# Changes to a minibinder against a LigT-like protein from Coemansia

Target sequence: MSSKYSLWLCPPTTSTTHSVLDAAIAKLSLSLGTPRFAPHVTLFSPIMASSDAEALEQTSAFVGQLRQQNKDGAMGISVDIGDLATGSTFYQCVFLECPGSPELFKANSIARQHWRIESQPQFRPHISLVYNNCPTDKLAKMKAQVRAALPADMPMLSFVATDIYVVKTAGPLSQWSCAGTVSISSKEDN

Starting binder sequence: MSDEEIEGIYTDEDKEFDELLKYFNSLEKKIMELAGKDDEEAEKAKEELEKVYRKFLALFGNIQ

Co-folded model of the target and the binder:
């Protein structure tokens, strides 16, 4: 029986970026009555696996492909933080766009090759701040509330992801859990 | 756990995903049962499984 897993890129937990985004998400969750979740960019989803161990094995194989095809020796994947935007779905309600990182788009492309799903038309990387079923006519007000919870210079919070978080995103959001992480490092020393 | 945690967030999109997931799991079971017994039917089920997986990605990919 397979479950859904997602590959997340997260700001390092010791970074200012993590602290700022996590605090904003927590504050918005309390004030809006919406779910709290860890700050992340979804690199690729869905992955189908029958256990956490299998999901981690598939992800390790993907990272092997990533390292082979991205020989520049980067210690991670750069995530550039752009403008605040809104969308019309629960999981894409109010979010930060992540434009312009060739490394991020290449990593997604390699993931699509690895999982043999090459035809997906657009990868739109983003960092969600609110998950909500917000009526379209109220999105502008919600966006303003989210902006008030963020520092003025969001691009200064851009980060480098050094690990891929393998998250079981199966069932209700309250049941989501991290299965583990896989290091992106191109270093051969294990 | 609180009532809010028990209800969790379970969207219409999550329900649609779960219905498609039931079909996906039925195909996986069929592939396992047919492997080494009827390779032609097992391969047809694998092709259908790939179509279902592409549908997951098209409808629900990168949304979380």
């Amino acid at each position: 029986m397979s479950s859904k897993y997602s590959l997340w890129l997260c700001p390092p937990t010791t970074s200012t970026t993590h602290s700022v985004l996590d605090a904003a998400i927590a504050k918005l969750s309390l004030s809006l009555g919406t779910p709290r979740f860890a700050p992340h960019v979804t690199l690729f989803s869905p992955i189908m696996a029958s256990s956490d161990a299998e999901a981690l094995e598939q992800t390790s194989a993907f990272v092997g492909q990533l390292r082979q095809q991205n020989k520049d020796g980067a210690m991670g994947i750069s995530v550039d933080i752009g403008d605040l935007a809104t969308g019309s779905t629960f999981y894409q309600c109010v979010f930060l766009e992540c434009p312009g990182s060739p490394e991020l788009f290449k990593a997604n492309s390699i993931a699509r090759q690895h999982w043999r799903i090459e035809s997906q038309p657009q990868f739109r990387p983003h960092i969600s701040l609110v998950y909500n079923n917000c009526p379209t006519d109220k999105l502008a007000k919600m966006k303003a509330q989210v902006r008030a919870a963020l520092p003025a210079d969001m691009p200064m919070l851009s980060f480098v992801a050094t690990d891929i978080y393998v998250v079981k995103t199966a069932g209700p959001l309250s049941q989501w859990s991290c299965a583990g992480t896989v290091s992106i490092s191109s270093k051969e020393d294990n | 756990m609180s009532d809010e945690e028990i209800e969790g967030i379970y969207t219409d999109e999550d329900k649609e995903f779960d219905e498609l997931l039931k079909y996906f799991n039925s195909l996986e079971k069929k592939i396992m049962e047919l492997a080494g017994k009827d390779d032609e039917e097992a391969e047809k089920a694998k092709e259908e499984l790939e179509k279902v997986y592409r549908k997951f990605l098209a409808l629900f990919g990168n949304i979380q």

All structures and binding outcomes here are computational predictions, not measurements.

## E5->H + F17->D + E28->V + R54->S

In the starting binder, the first parent, F17 rests against target K4 and E28 hydrogen-bonds to target S2, while E5 and R54 lack stable partners. With these changes installed, the mutant is predicted to be an inferior binder. It cannot be placed reliably on the target. Losing the F17 or E28 contact may be responsible, and the parent stays.

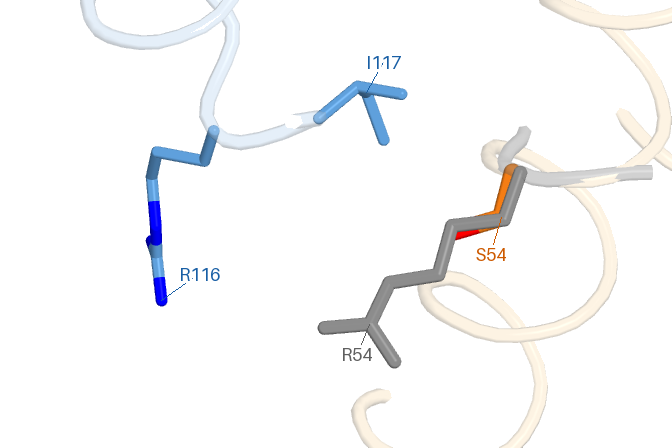
R54->S near target R116 and I117, with the mutant overlaid on the parent's pose (old side chain gray, new orange, target blue). Throughout, dashed lines are the polar contacts of just the one model drawn; the text follows the consensus of the predictions, so the two can differ.

## E13->R

E13, in the binder's first helix, grazes target T89, F90 and Y91. Owing to this change, the modelled complex weakens. No dependable pose emerges, which such faint contacts do little to explain. E13 is retained.

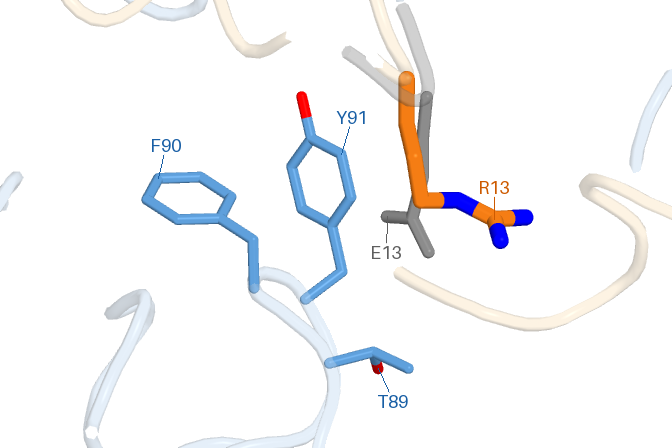
E13->R beside target T89, F90 and Y91.

## N25->Q + E50->R

Binder N25 lies against target M1 and hydrogen-bonds to the target's S2 backbone; E50, in the second helix, has no regular partner. Once both changes are made, the binder is expected to grip far more tightly than the parent. Q25 preserves those contacts and binder E28 adds a bond to the S2 backbone, although I9 loses its backbone bond to target L173. R50 sits near the like-charged target R116. Glutamine's longer reach may help, but neither change is tested alone. This mutant becomes the parent.

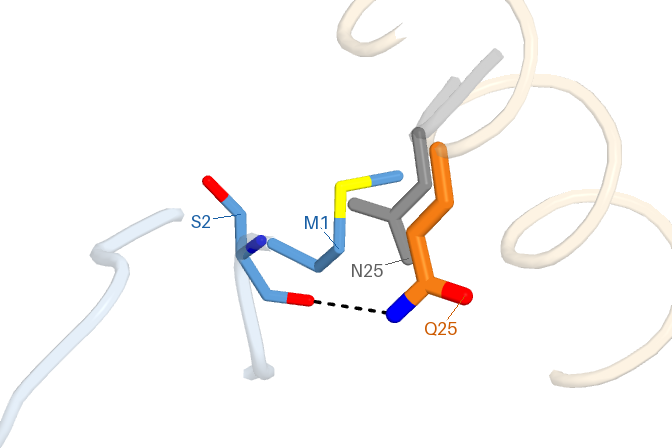
N25->Q beside target M1 and S2.

## D14->E

D14, in the first helix, leans on target Y91 and hydrogen-bonds to it. For this change, the model expects binding to fall. E14 keeps both interactions, so the contacts offer no clear explanation; the extra methylene may simply fit less well. D14 stays.

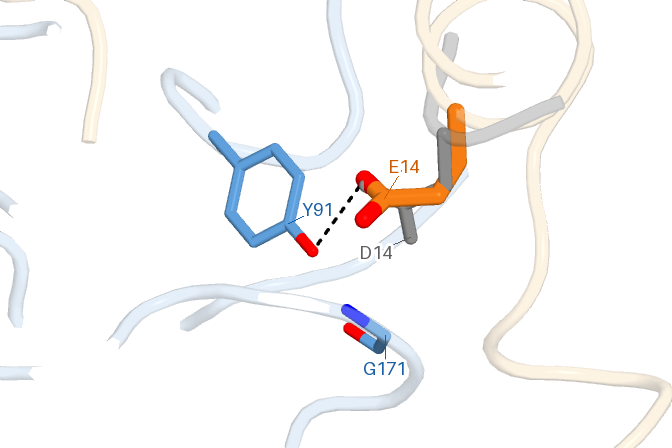
D14->E with target Y91 and G171.

## A58->G

A58, in the second helix, only brushes target Q120 and P121. With glycine installed, the binder is predicted to be inferior. G58 brushes the same residues, but binder N62 loses contact with target F44. Glycine's flexibility may loosen the helix leading into the binder's tail. A58 is kept.

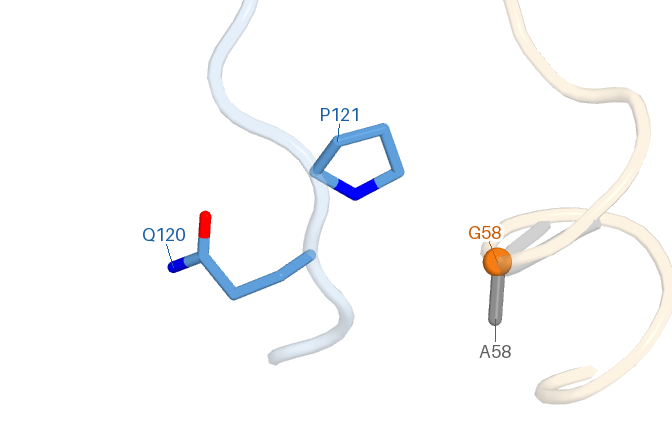
A58->G next to target Q120 and P121.

## I9->M + E28->A + R50->D + Y53->M

Binder I9 touches target P35, E28 bonds to target S2, and R50 neighbors target R116. Y53 hydrogen-bonds to the target's P46 backbone and nestles among P46, M48, W115 and I117. Owing to these changes, the predicted complex weakens sharply. Its pose is uncertain. Removing the hydrogen-bonding groups of E28 and Y53 is a plausible cause, and the mutant is dropped.

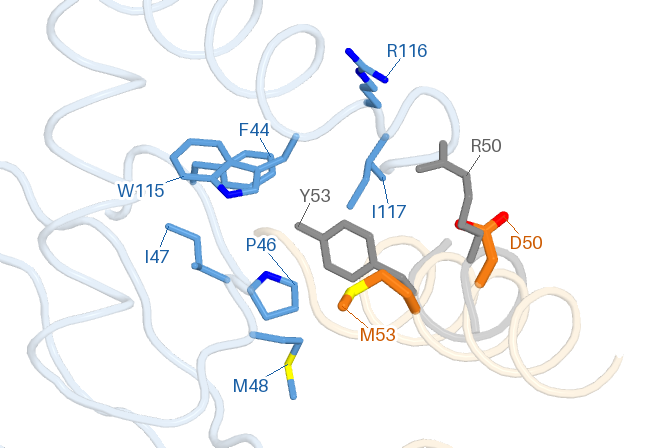
Y53->M and R50->D near target P46, M48, W115, R116 and I117.

## E13->K + S26->M + Y53->F + A58->Q

Binder E13 skims target T89 and F90, A58 skims target Q120 and P121, S26 has no lasting contact, and Y53 occupies its site by target P46. Once these changes are made, the binder is expected to hold far more loosely than the parent. No reliable placement is found. Phenylalanine lacks the hydroxyl that bonds to P46, but the other changes could also contribute. None is kept.

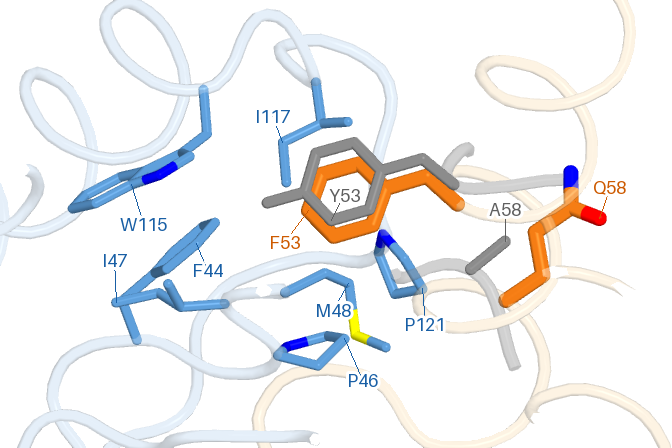
Y53->F and A58->Q with target P46, M48, I117 and P121.

## F17->Q + F24->I + N62->R + I63->V

Binder F17 and F24 contact target K4 and M48, respectively. In the tail, N62 hydrogen-bonds to target S45 and rests on F44 and F123, while I63 grazes target Y91, Q92 and H126. For this set, the model expects binding to fall steeply. The mutant has no trustworthy pose, perhaps because it loses aromatic surface or arginine crowds the tail's site. The parent stands.

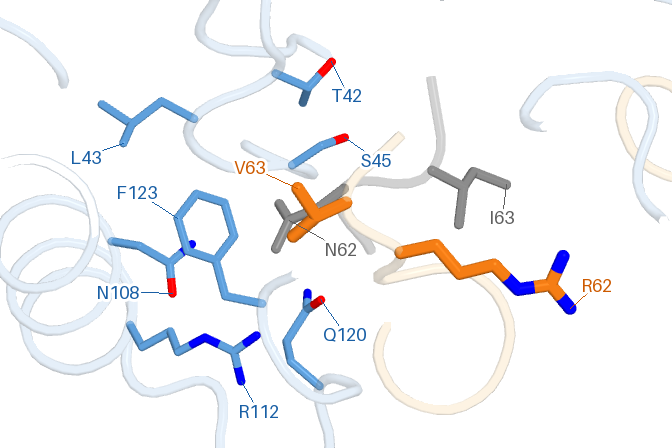
N62->R and I63->V near target T42, S45 and F123.

## L57->S

L57, in the second helix, lies against target F44, P46 and I117. With serine installed, the mutant is predicted to be a superior binder. S57 contacts target I117 and Q120. Elsewhere, binder K29 reaches target M1, R50 bonds to the target's W115 backbone, and N62 bonds to target Q120. Although serine gives up hydrophobic contact, its small size may let neighboring residues settle better. This mutant is the new parent.

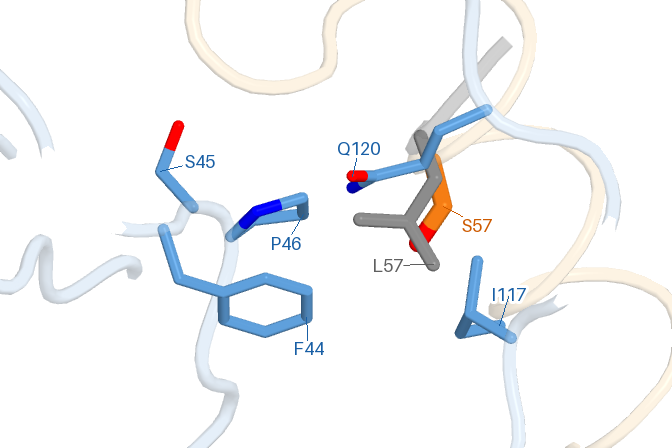
L57->S among target F44, P46, I117 and Q120.

## F24->N + S57->M

Binder F24 covers target S2 and M48, and S57 meets target I117 and Q120. Owing to this pair, the modelled complex weakens greatly. No pose is well supported. Either losing the ring at 24 or restoring bulk at 57 could account for this. Both changes are discarded.

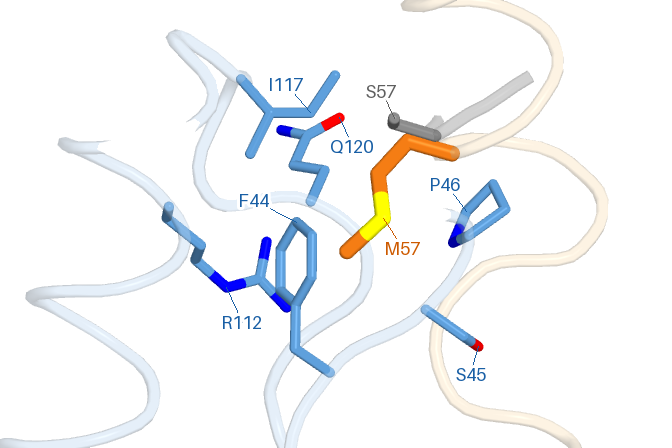
S57->M near target P46, I117 and Q120.

## Y53->N

Binder Y53 bonds to the target's P46 backbone, with its ring against P46, M48, W115 and I117. Once it becomes asparagine, the predicted grip is far looser than the parent's. N53 only skims M48 and I117, and binder R50 loses its bonds to the target's W115 and R116 backbone. Asparagine is probably too short to fill this hydrophobic site or reach P46. Y53 remains.

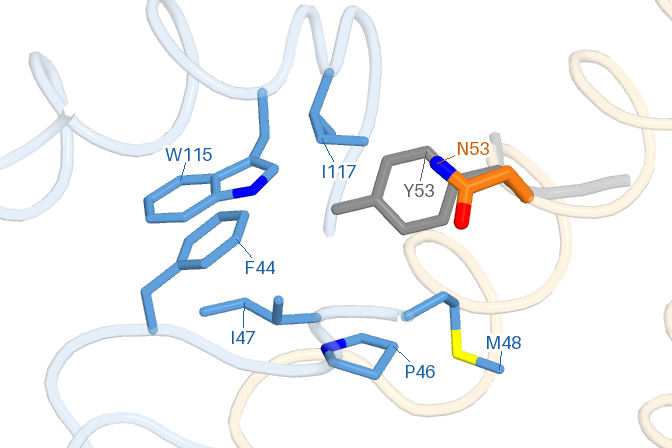
Y53->N with target P46, M48, W115 and I117.

## E13->P + N62->S

Binder E13 lightly touches target T89, and N62 hydrogen-bonds to target S45 and Q120. For this pair, the model expects a large fall in binding. P13 has no stable partner, and S62 just reaches target Q92 and H126. The binder shifts, parting T11 from target F90 and D14 from target Y91. Proline may distort the first helix, or serine may fail to anchor the tail. Neither is adopted.

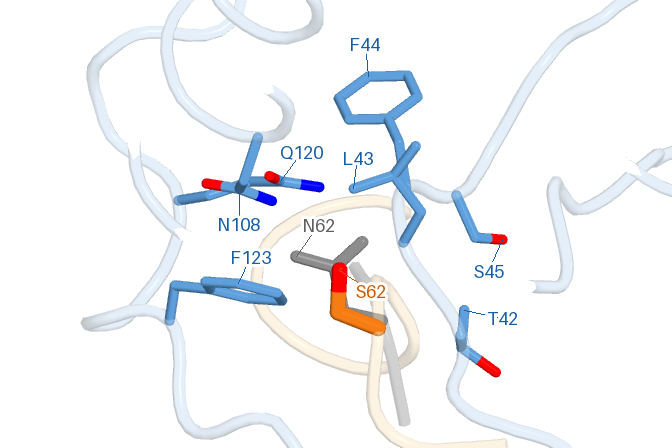
N62->S near target F44, S45 and Q120.

## E7->K + F24->M + Q25->E + F56->Y

Binder E7 touches target S174, F24 touches target S2 and M48, Q25 engages target M1 and S2, and F56 rests on target M48. With these changes installed, the binder is predicted to be far inferior. Y56 gains a hydrogen bond to target K4, but K7 loses its contact, and M24 and E25 both lose S2. Glutamate normally cannot donate a hydrogen bond as glutamine does, which may contribute. The parent is unchanged.

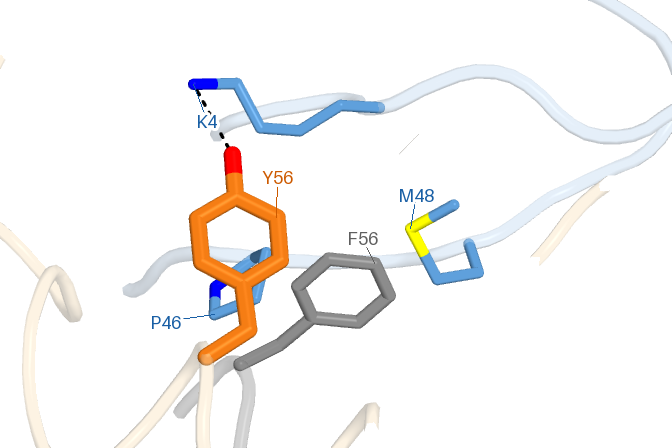
F56->Y beside target K4, P46 and M48.

## D14->S + Q64->L

Binder D14 engages target Y91. The terminal Q64 hydrogen-bonds to target K4, lies against target Y91 and W176, and bonds through its backbone to target H40 and Y131. Owing to these changes, the modelled complex weakens. S14 keeps only the hydrogen bond to Y91. L64 retains the aromatic contacts and switches its backbone bonds to target W8 and T42, but its nonpolar side chain cannot bond to K4. Either loss may matter, and the pair is dropped.

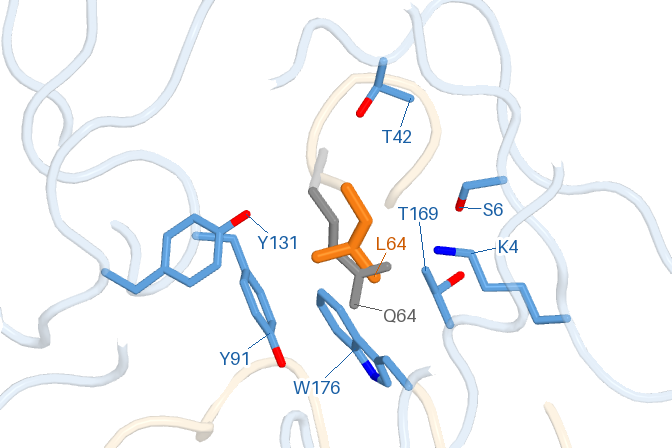
Q64->L among target K4, T42, Y91, Y131 and W176.

## R50->A + Y53->W

Binder R50 bonds to the backbone of target W115 and R116, and Y53 to that of target P46. Once both are replaced, the binder is expected to grip far more loosely than the parent. A50 has no consistent contact. W53 keeps tyrosine's neighbors and adds target I47, but lacks the P46 bond. Extra ring surface apparently cannot offset the lost hydrogen bonds, so the parent stays.

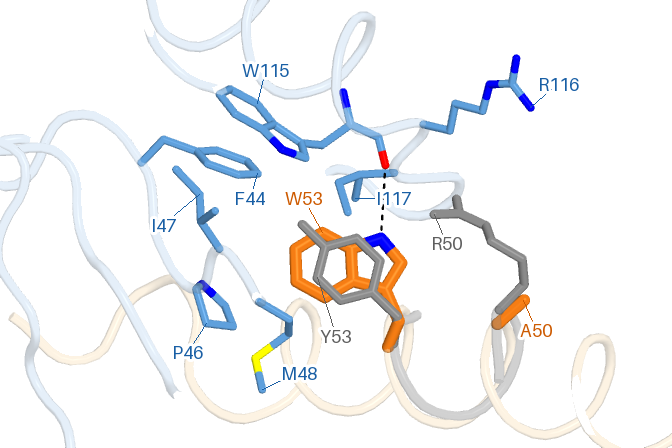
Y53->W and R50->A by target P46, I47, W115 and R116.

## E16->Q + F24->Y + F60->A + Q64->H

Binder E16 has no regular partner, F24 covers target S2 and M48, F60 grazes target S45, and Q64 engages target K4, Y91 and W176, with backbone bonds to H40 and Y131. For this set, the model expects binding to rise. Q16 remains unengaged, Y24 keeps phenylalanine's contacts, and A60 grazes target K4 and S45. H64 bonds through its backbone to target W8 and T42, as leucine does, but preserves the K4 bond and adds contact with target T169. Binder E13 also bonds to the target's F90 backbone. Histidine's polar ring may suit this partly aromatic site, though no single change can be credited. All are carried forward.

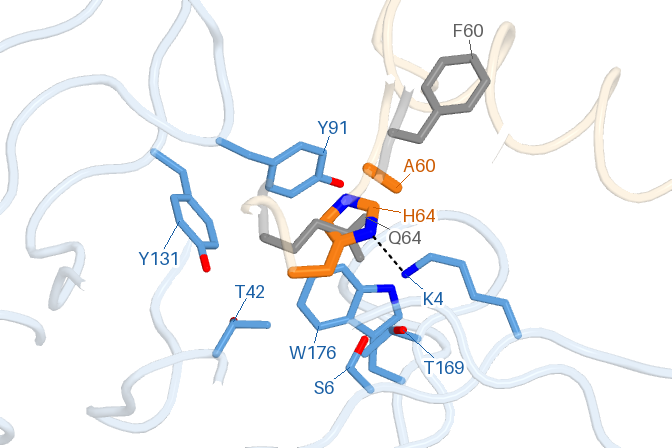
Q64->H and F60->A with target K4, T42, Y91, T169 and W176.

## D14->A + N62->L

Binder D14 bonds to target Y91 and touches P172; N62 now hydrogen-bonds with target Q92, Q122 and R124. Owing to this pair, the predicted complex weakens severely. A14 loses its contacts, and L62 merely rests on target P121. Removing polar anchors at both sites is the likely cause. The parent is retained.

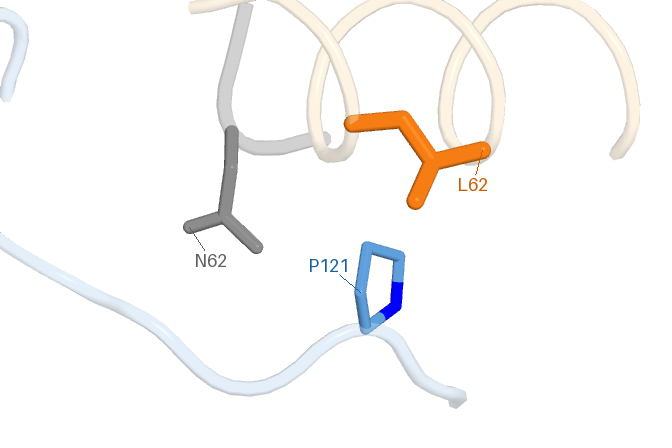
N62->L by target P121, with the parent overlaid on the mutant's pose.

## The final design and what the target favors

The best design carries E16->Q + F24->Y + N25->Q + E50->R + L57->S + F60->A + Q64->H. It is predicted to bind far better than the start, with a confidently modelled interface.

Final binder sequence: MSDEEIEGIYTDEDKQFDELLKYYQSLEKKIMELAGKDDEEAEKAKEELRKVYRKFSALAGNIH

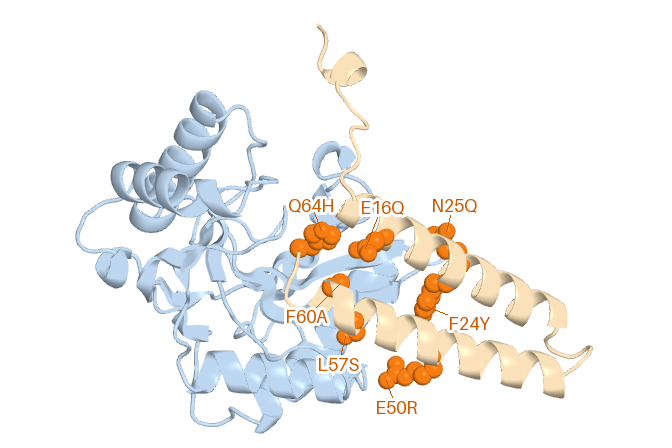
The final complex, with the target pale blue, the binder pale orange and side chains that differ from the start as orange spheres.

In the binder's first helix, the predictions favor aspartate at 14 against target Y91, an aromatic ring at 24 over target S2 and M48, and hydrogen-bonding Q25 and E28 at the target's N-terminus. In the second, they favor tyrosine at 53, whose ring fills the site by target P46, M48 and I117 while its hydroxyl reaches the backbone. Around it belong F56, a small serine at 57, and arginine at 50 to reach the target's R116 backbone. The tail is best served by asparagine at 62 and a polar residue such as histidine at 64, between target K4, Y91 and W176.

The clearest things to avoid, each predicted to hurt on its own, are asparagine at binder position 53, arginine at 13, glutamate at 14 and glycine at 58. Replacing N62 or removing the ring at 24 also fares poorly in the predictions, though only ever in combination with other changes.